# Designing a helical minibinder for an Atribacteria nucleotidyltransferase domain

This site posed a problem of mixed chemistry: aromatic and aliphatic side chains that needed covering lay among basic residues and a cluster of aspartates. A binder had to bury the greasy surfaces without stranding the charges. The target was a nucleotidyltransferase domain-containing protein from Atribacteria, possibly a single domain of it.

Target sequence: MTKTAKDLTQEELKKFKESYRQRIIQQDLNLKKRFDEAWRVAQEAAQVLYKNYQATKVQVFGSLLDRSRFHLWSDIDLAVWGIPDDIYLRAYGAMIDFHPHFKIDLINPYDCSPLLREIIQKEGVEIK

The starting binder had 64 residues and met the target with two helices.

Starting sequence: SKEDEEFIKFLREHLAKLANQIADIVEKAALQGKTEEDIEKAEEQVQILLDPMAVARILLELTQ

Predicted starting complex, target first:
Amino acid sequence: MTKTAKDLTQEELKKFKESYRQRIIQQDLNLKKRFDEAWRVAQEAAQVLYKNYQATKVQVFGSLLDRSRFHLWSDIDLAVWGIPDDIYLRAYGAMIDFHPHFKIDLINPYDCSPLLREIIQKEGVEIK
Amino acid sequence: SKEDEEFIKFLREHLAKLANQIADIVEKAALQGKTEEDIEKAEEQVQILLDPMAVARILLELTQ
């Protein structure tokens, strides 16, 4: 006789619990690996901004600063200073196309909301 | 049981991480979302993370 969709045996529930634990462990490992790669990409992007677009300071902010908030859809959030106005859109475009698996969100602190500017000022971590 | 206590600790730690990830998704959409699509993507991401059917099945096992 077929079970109804709602009738799970105690053994089926126990197997689900064990499978769930293993899935979460694997997801956490994958996410840690992605977090480390995101930091490498952020560092590479900052070097391009310094070397090719005249940036004088680049900071990381947002979820890359807090592994517990980082998830599969997290952006790489970069604030940048010093890029001349006439080449800023070129730098912005270069960041959009920088990496196939990470979205870089480039922020100009002089052209963002006051709340976001305050977050960058208080929490941003400079990449050298 | 000791096994149940260990699993509850594991689950608590996982749910705490999930809450932080959901908070980040919601805060990013609230602070920087510009279009209806941005908000809809955030909603979809929260649903994927939450996985309420898995939580319900775990609760059934733990309460028996």

All structures and binding effects described here were computed, and none was tested experimentally. Each design was made from, and compared with, the best design so far.

## Glutamate 61 to phenylalanine

The binder's Glu61, in helix 2, had no steady target contact. Phenylalanine left predicted binding about the same. Its ring lay against target Leu13 and Phe16, but the added contact brought no evident gain.

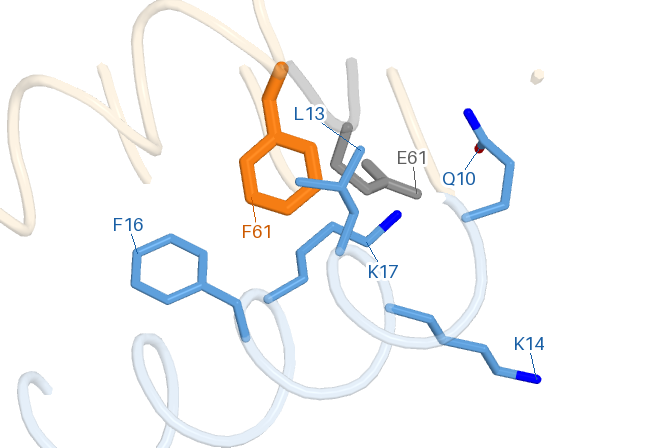
Glutamate 61 (gray) to phenylalanine (orange), with target residues including Leu13 and Phe16 in blue. Throughout, dashed lines are the polar contacts of just the one model drawn; some don't hold up in repeat predictions, and the text doesn't count them.

## Leucine 49 to glutamate

Leu49, in the binder's second helix, rested on target Trp73. Glutamate was computed to be strongly unfavorable. No reliable binding pose emerged, perhaps because a carboxylate is poor cover for an indole ring.

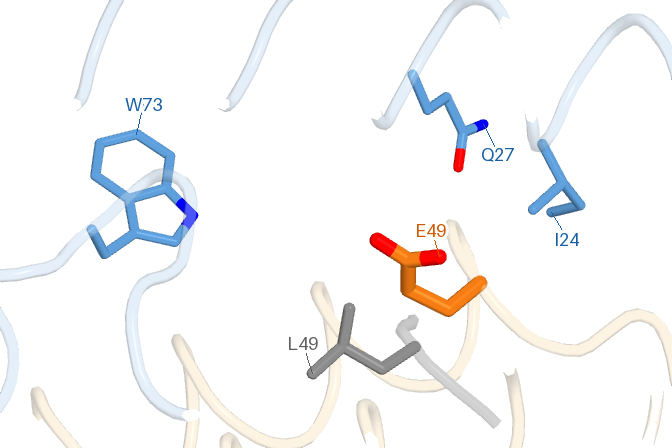
Leucine 49 to glutamate, with target Ile24, Gln27 and Trp73.

## Histidine 14 to glutamine

In helix 1, the binder's His14 hydrogen-bonded to target Tyr20 and pressed against it and Ile24. The glutamine design was predicted to bind far worse. Its placement was uncertain; an amide can hydrogen-bond, but may not replace the ring's packing.

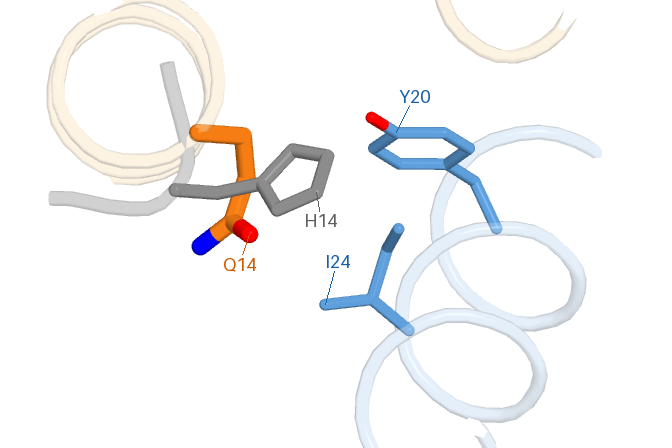
Histidine 14 to glutamine, with target Tyr20 and Ile24.

## Glutamine 45 to glutamate

Gln45, in binder helix 2, also touched target Trp73. With glutamate, the predicted effect was negative. The contact persisted and the shape hardly changed, suggesting a cost for putting charge beside the ring.

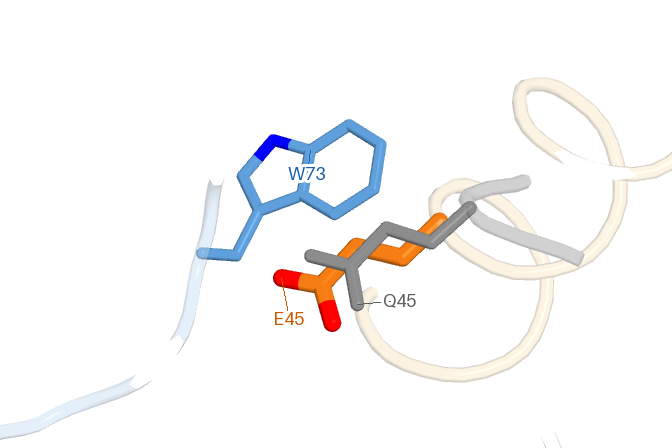
Glutamine 45 to glutamate, with target Trp73.

## Glutamine 32 to arginine

The binder's Gln32, late in helix 1, leaned on target Leu116. Arginine was predicted to strengthen binding, and this became the best design so far. It kept that contact and formed salt bridges with target Asp77 and Asp105, probably helped by its long reach and broad positive tip. Elsewhere, binder Lys28 lost its bridge to Asp105, while binder Thr63 gained a hydrogen bond to target Lys17.

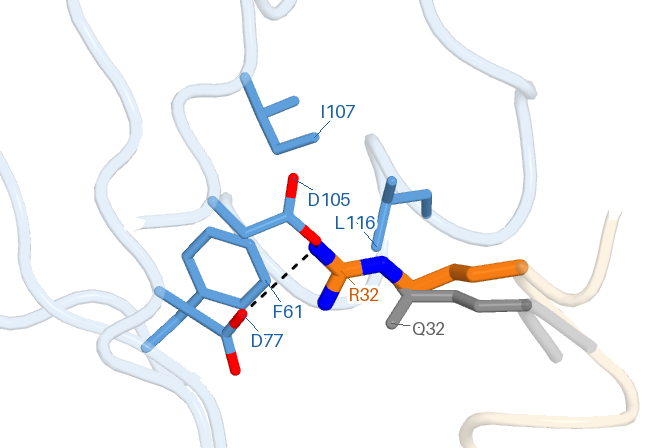
Glutamine 32 to arginine, with target Phe61, Asp77, Asp105, Ile107 and Leu116.

## Isoleucine 8 to lysine

Ile8, in binder helix 1, made no consistent contact with the target. The lysine design scored about level with the arginine 32 design, which was kept. Lysine found no steady partner either. Binder Lys28 regained target Asp105 and binder Leu62 met target Leu13, without a predicted benefit.

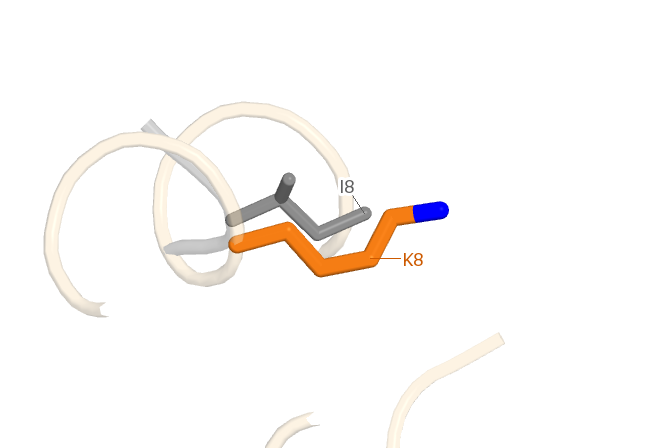
Isoleucine 8 to lysine, with no target residue near enough to draw.

## Leucine 49 to proline

This mutation again replaced the binder leucine lying on target Trp73. Proline was predicted to weaken binding greatly. The model could not settle on a pose. Proline can distort a helix, but both replacements also removed leucine's branched hydrophobic surface, a plausible shared cause.

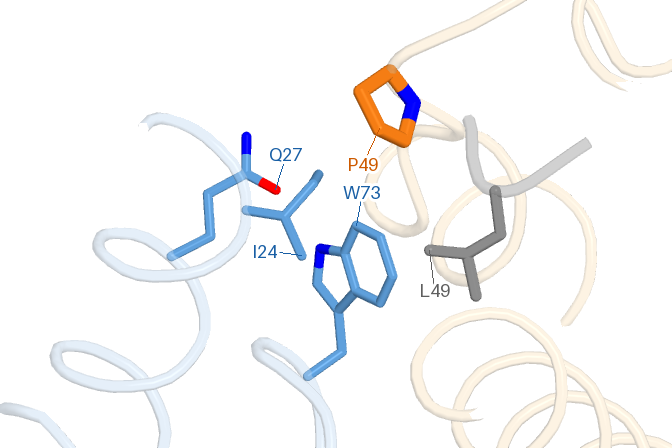
Leucine 49 to proline, laid onto the earlier design's pose, with target Ile24, Gln27 and Trp73.

## Lysine 17 to leucine

The binder's Lys17, in helix 1, formed a salt bridge with target Asp28. Leucine was computed to be roughly neutral and was not adopted. It touched target Ser68 instead, and binder Leu62 reached target Leu13. Either the bridge contributed little or the new packing offset its loss.

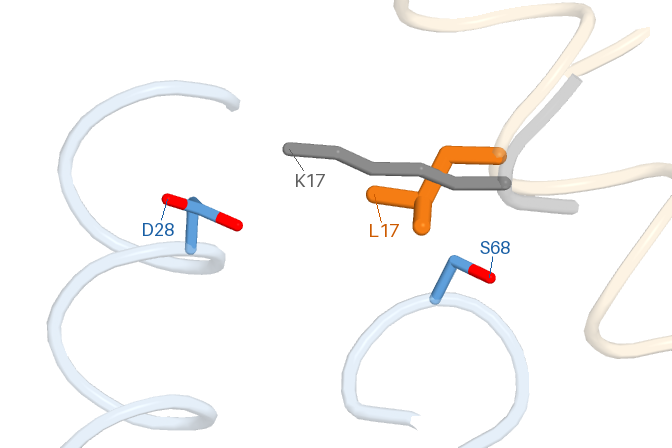
Lysine 17 to leucine, with target Asp28 and Ser68.

## Glutamine 45 to tryptophan

Binder Gln45 still sat against target Trp73. With tryptophan there, the design scored far below the best design so far. The new ring touched Trp73, but binder Ile25 lost that residue, and binder Asp24 lost its hydrogen bond and packing with target His71. The extra bulk probably disturbed helix 1's fit against this loop.

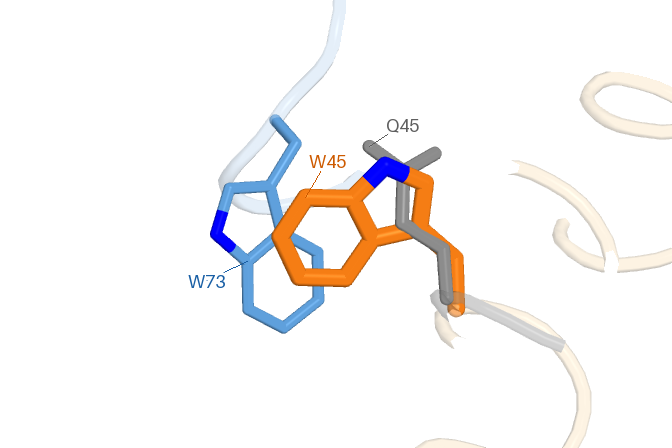
Glutamine 45 to tryptophan, with target Trp73.

## Phenylalanine 10 to leucine

Phe10, in binder helix 1, spanned target Arg21, Ile24 and Ile25. The predicted effect of leucine was strongly negative. It no longer reached Ile25, and binder Thr63 lost its hydrogen bond to target Lys17. New contacts elsewhere, including binder Ala56 with target Tyr20, did not compensate. Hydrophobicity alone seemed insufficient here.

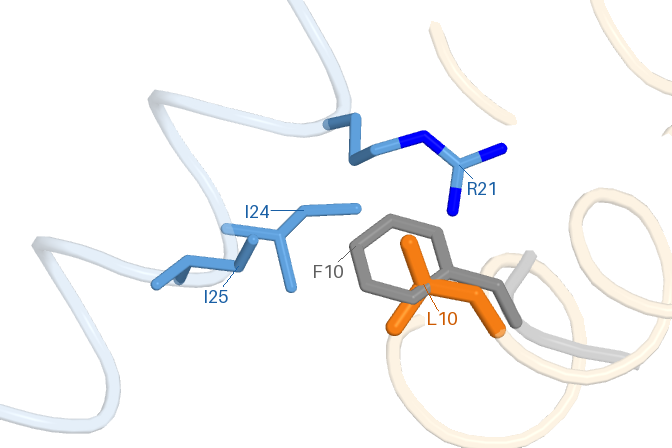
Phenylalanine 10 to leucine, with target Arg21, Ile24 and Ile25.

## Proline 52 to glutamate

Pro52, in binder helix 2, only grazed target Tyr20. The glutamate design was predicted to bind better and became the best design so far, retaining Arg32. Glutamate also just brushed Tyr20, so contacts did not explain the gain. Replacing proline, which lacks a backbone amide hydrogen, may have suited the helix.

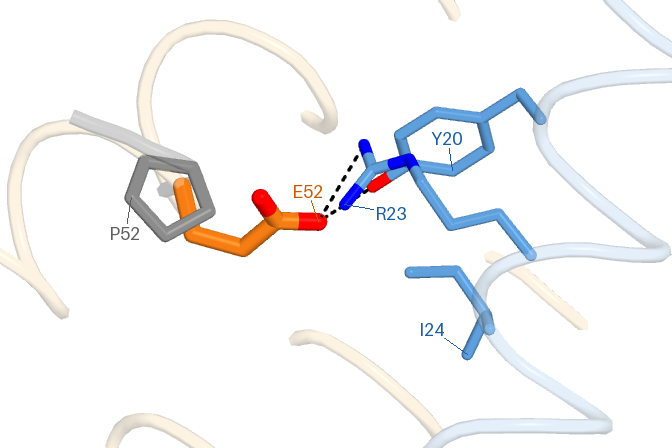
Proline 52 to glutamate, with target Tyr20, Arg23 and Ile24.

## Phenylalanine 10 to arginine

The binder's Phe10 still covered target Arg21, Ile24 and Ile25. Arginine was computed to be unfavorable. It lost Ile24 and brought positive charge close to Arg21, while gains elsewhere, such as a salt bridge from binder Asp4 to target Lys17, fell short. Neither replacement covered the whole patch, which may require a broad ring.

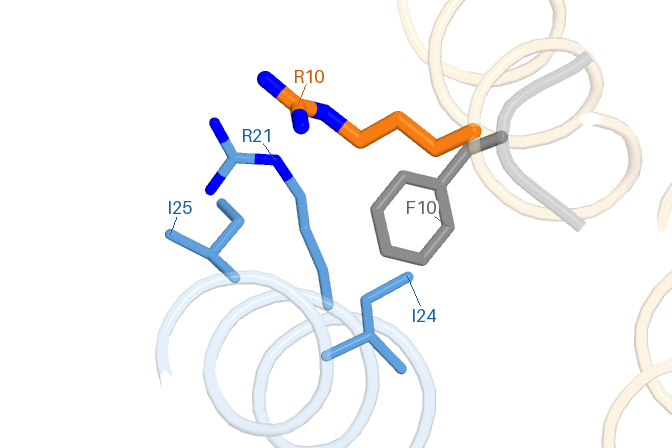
Phenylalanine 10 to arginine, with target Arg21, Ile24 and Ile25.

## Glutamate 52 to glutamine

The binder's Glu52 made only marginal contact with target Tyr20. Glutamine left predicted binding essentially unchanged, so glutamate stayed. The contact remained marginal, although binder Phe7 now met Tyr20. Negative charge appeared unnecessary at position 52.

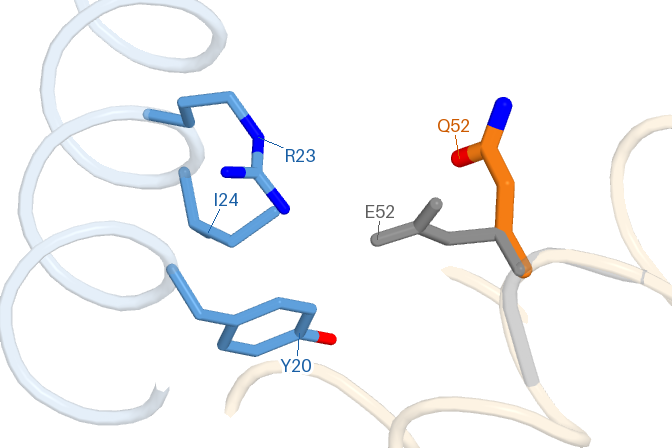
Glutamate 52 to glutamine, with target Tyr20, Arg23 and Ile24.

## Isoleucine 48 to leucine

Ile48, in binder helix 2, lay against target Trp73. Leucine scored about the same and was not carried forward. It preserved the contact, suggesting that either branching pattern could cover this part of the ring.

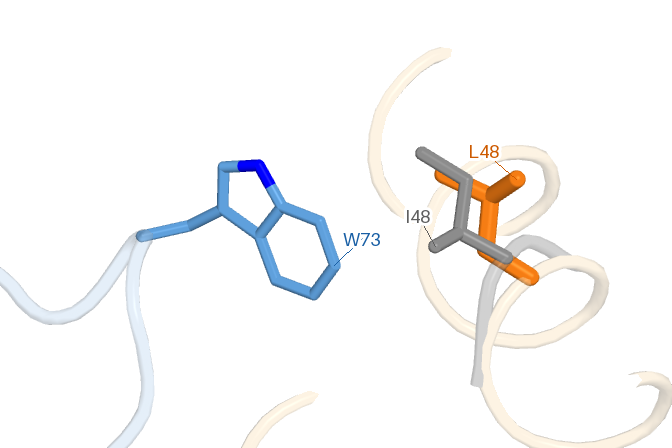
Isoleucine 48 to leucine, with target Trp73.

## Phenylalanine 7 to valine

Phe7, early in binder helix 1, rested along target Lys17. Valine was predicted to weaken binding. It scarcely reached the lysine and was probably too short to cover its aliphatic stem. Binder Leu59 picked up Lys17, and binder His14 regained its starting contacts with target Tyr20, without making up the loss.

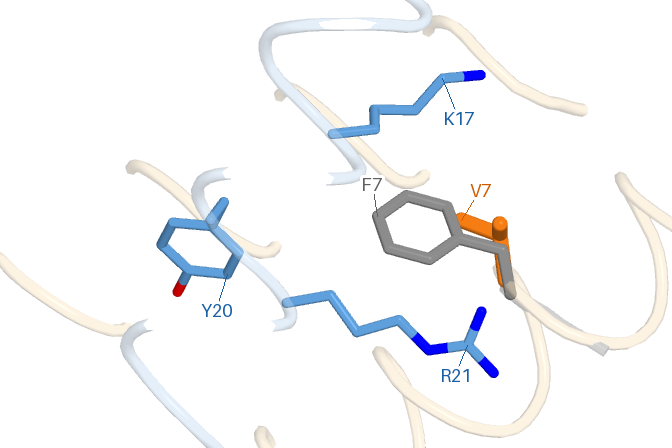
Phenylalanine 7 to valine, with target Lys17, Tyr20 and Arg21.

## Glutamate 52 to alanine

Binder Glu52 again offered only a glancing contact with target Tyr20. Alanine had no appreciable predicted effect, and glutamate was retained. Alanine likewise skimmed Tyr20, which binder Phe7 again contacted. With three different residues performing alike, the earlier gain most likely came from removing proline.

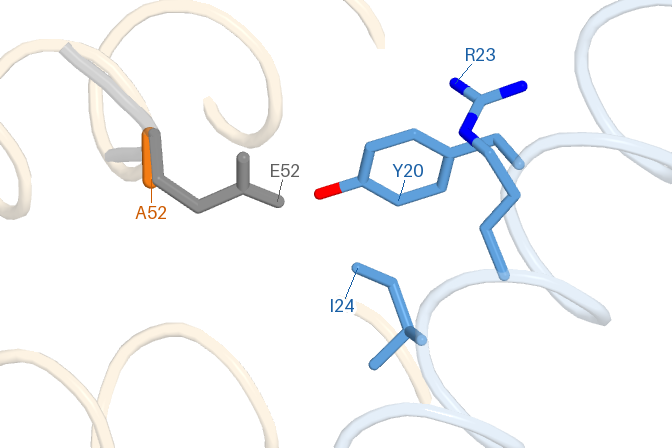
Glutamate 52 to alanine, with target Tyr20, Arg23 and Ile24.

## Glutamate 6 to glycine

Glu6, near the start of binder helix 1, hardly touched target Arg21. Glycine was computed to make little difference. The contact stayed negligible, so the glutamate had probably contributed little.

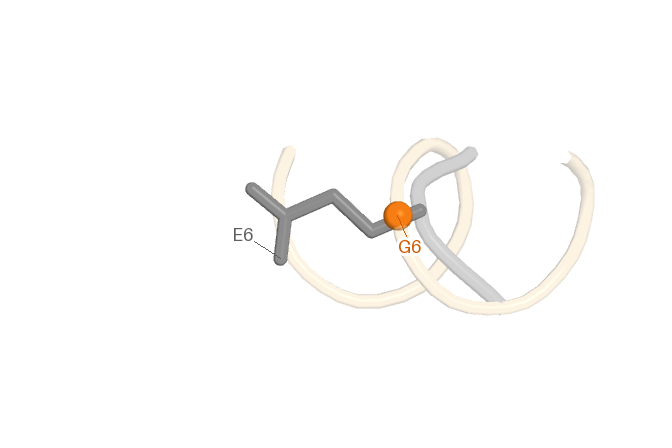
Glutamate 6 to glycine, with no target residue close enough to show.

## Valine 55 to isoleucine

Val55, in binder helix 2, packed against target Tyr20. Isoleucine was predicted to bind about equally well, and valine stayed. The contact survived, with the extra carbon apparently tolerated but unrewarded.

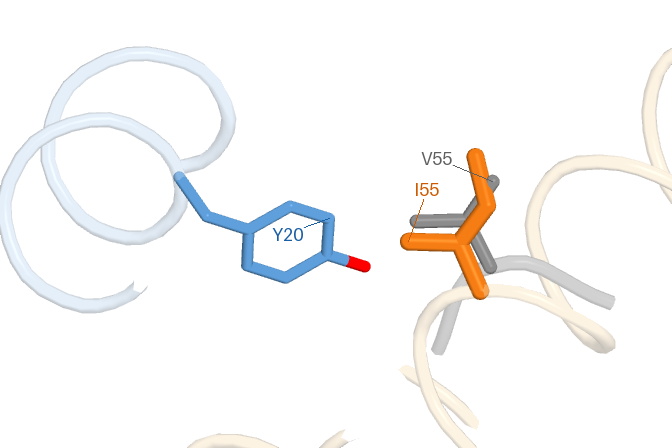
Valine 55 to isoleucine, with target Tyr20.

## What the predictions favor at this site

The best design overall combined two mutations, glutamine 32 to arginine and proline 52 to glutamate. It was predicted to bind far better than the starting design, with a confidently modeled interface.

Final sequence: SKEDEEFIKFLREHLAKLANQIADIVEKAALRGKTEEDIEKAEEQVQILLDEMAVARILLELTQ

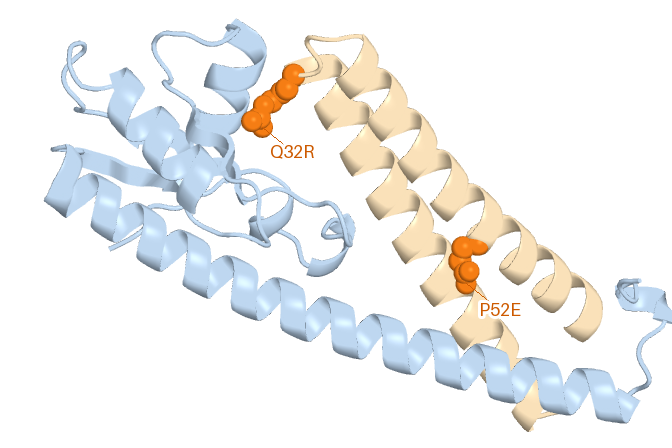
The final complex, with the target pale blue, the binder pale orange and the side chains that differ from the start as orange spheres.

The predictions favored close coverage of two target patches. Along the helix bearing target Lys17 to Ile25, they preferred rings at binder Phe7, Phe10 and His14. Around target Trp73, they preferred leucine at binder position 49, isoleucine or leucine at 48, and neutral, modestly sized glutamine at 45.

At the acidic cluster, they favored binder Arg32, which bridged target Asp77 and Asp105 beside binder Lys28. Binder Gln21, Asp24 and Glu27 supplied polar contacts to target Arg69 through His71, although these positions, like Lys28, were never varied.

The predictions argued against shrinking the rings of helix 1, placing negative charge or extra bulk beside target Trp73, setting positive charge next to target Arg21, and using proline at binder positions 49 or 52. Extra hydrophobic surface at binder positions 55 and 61 brought no computed gain.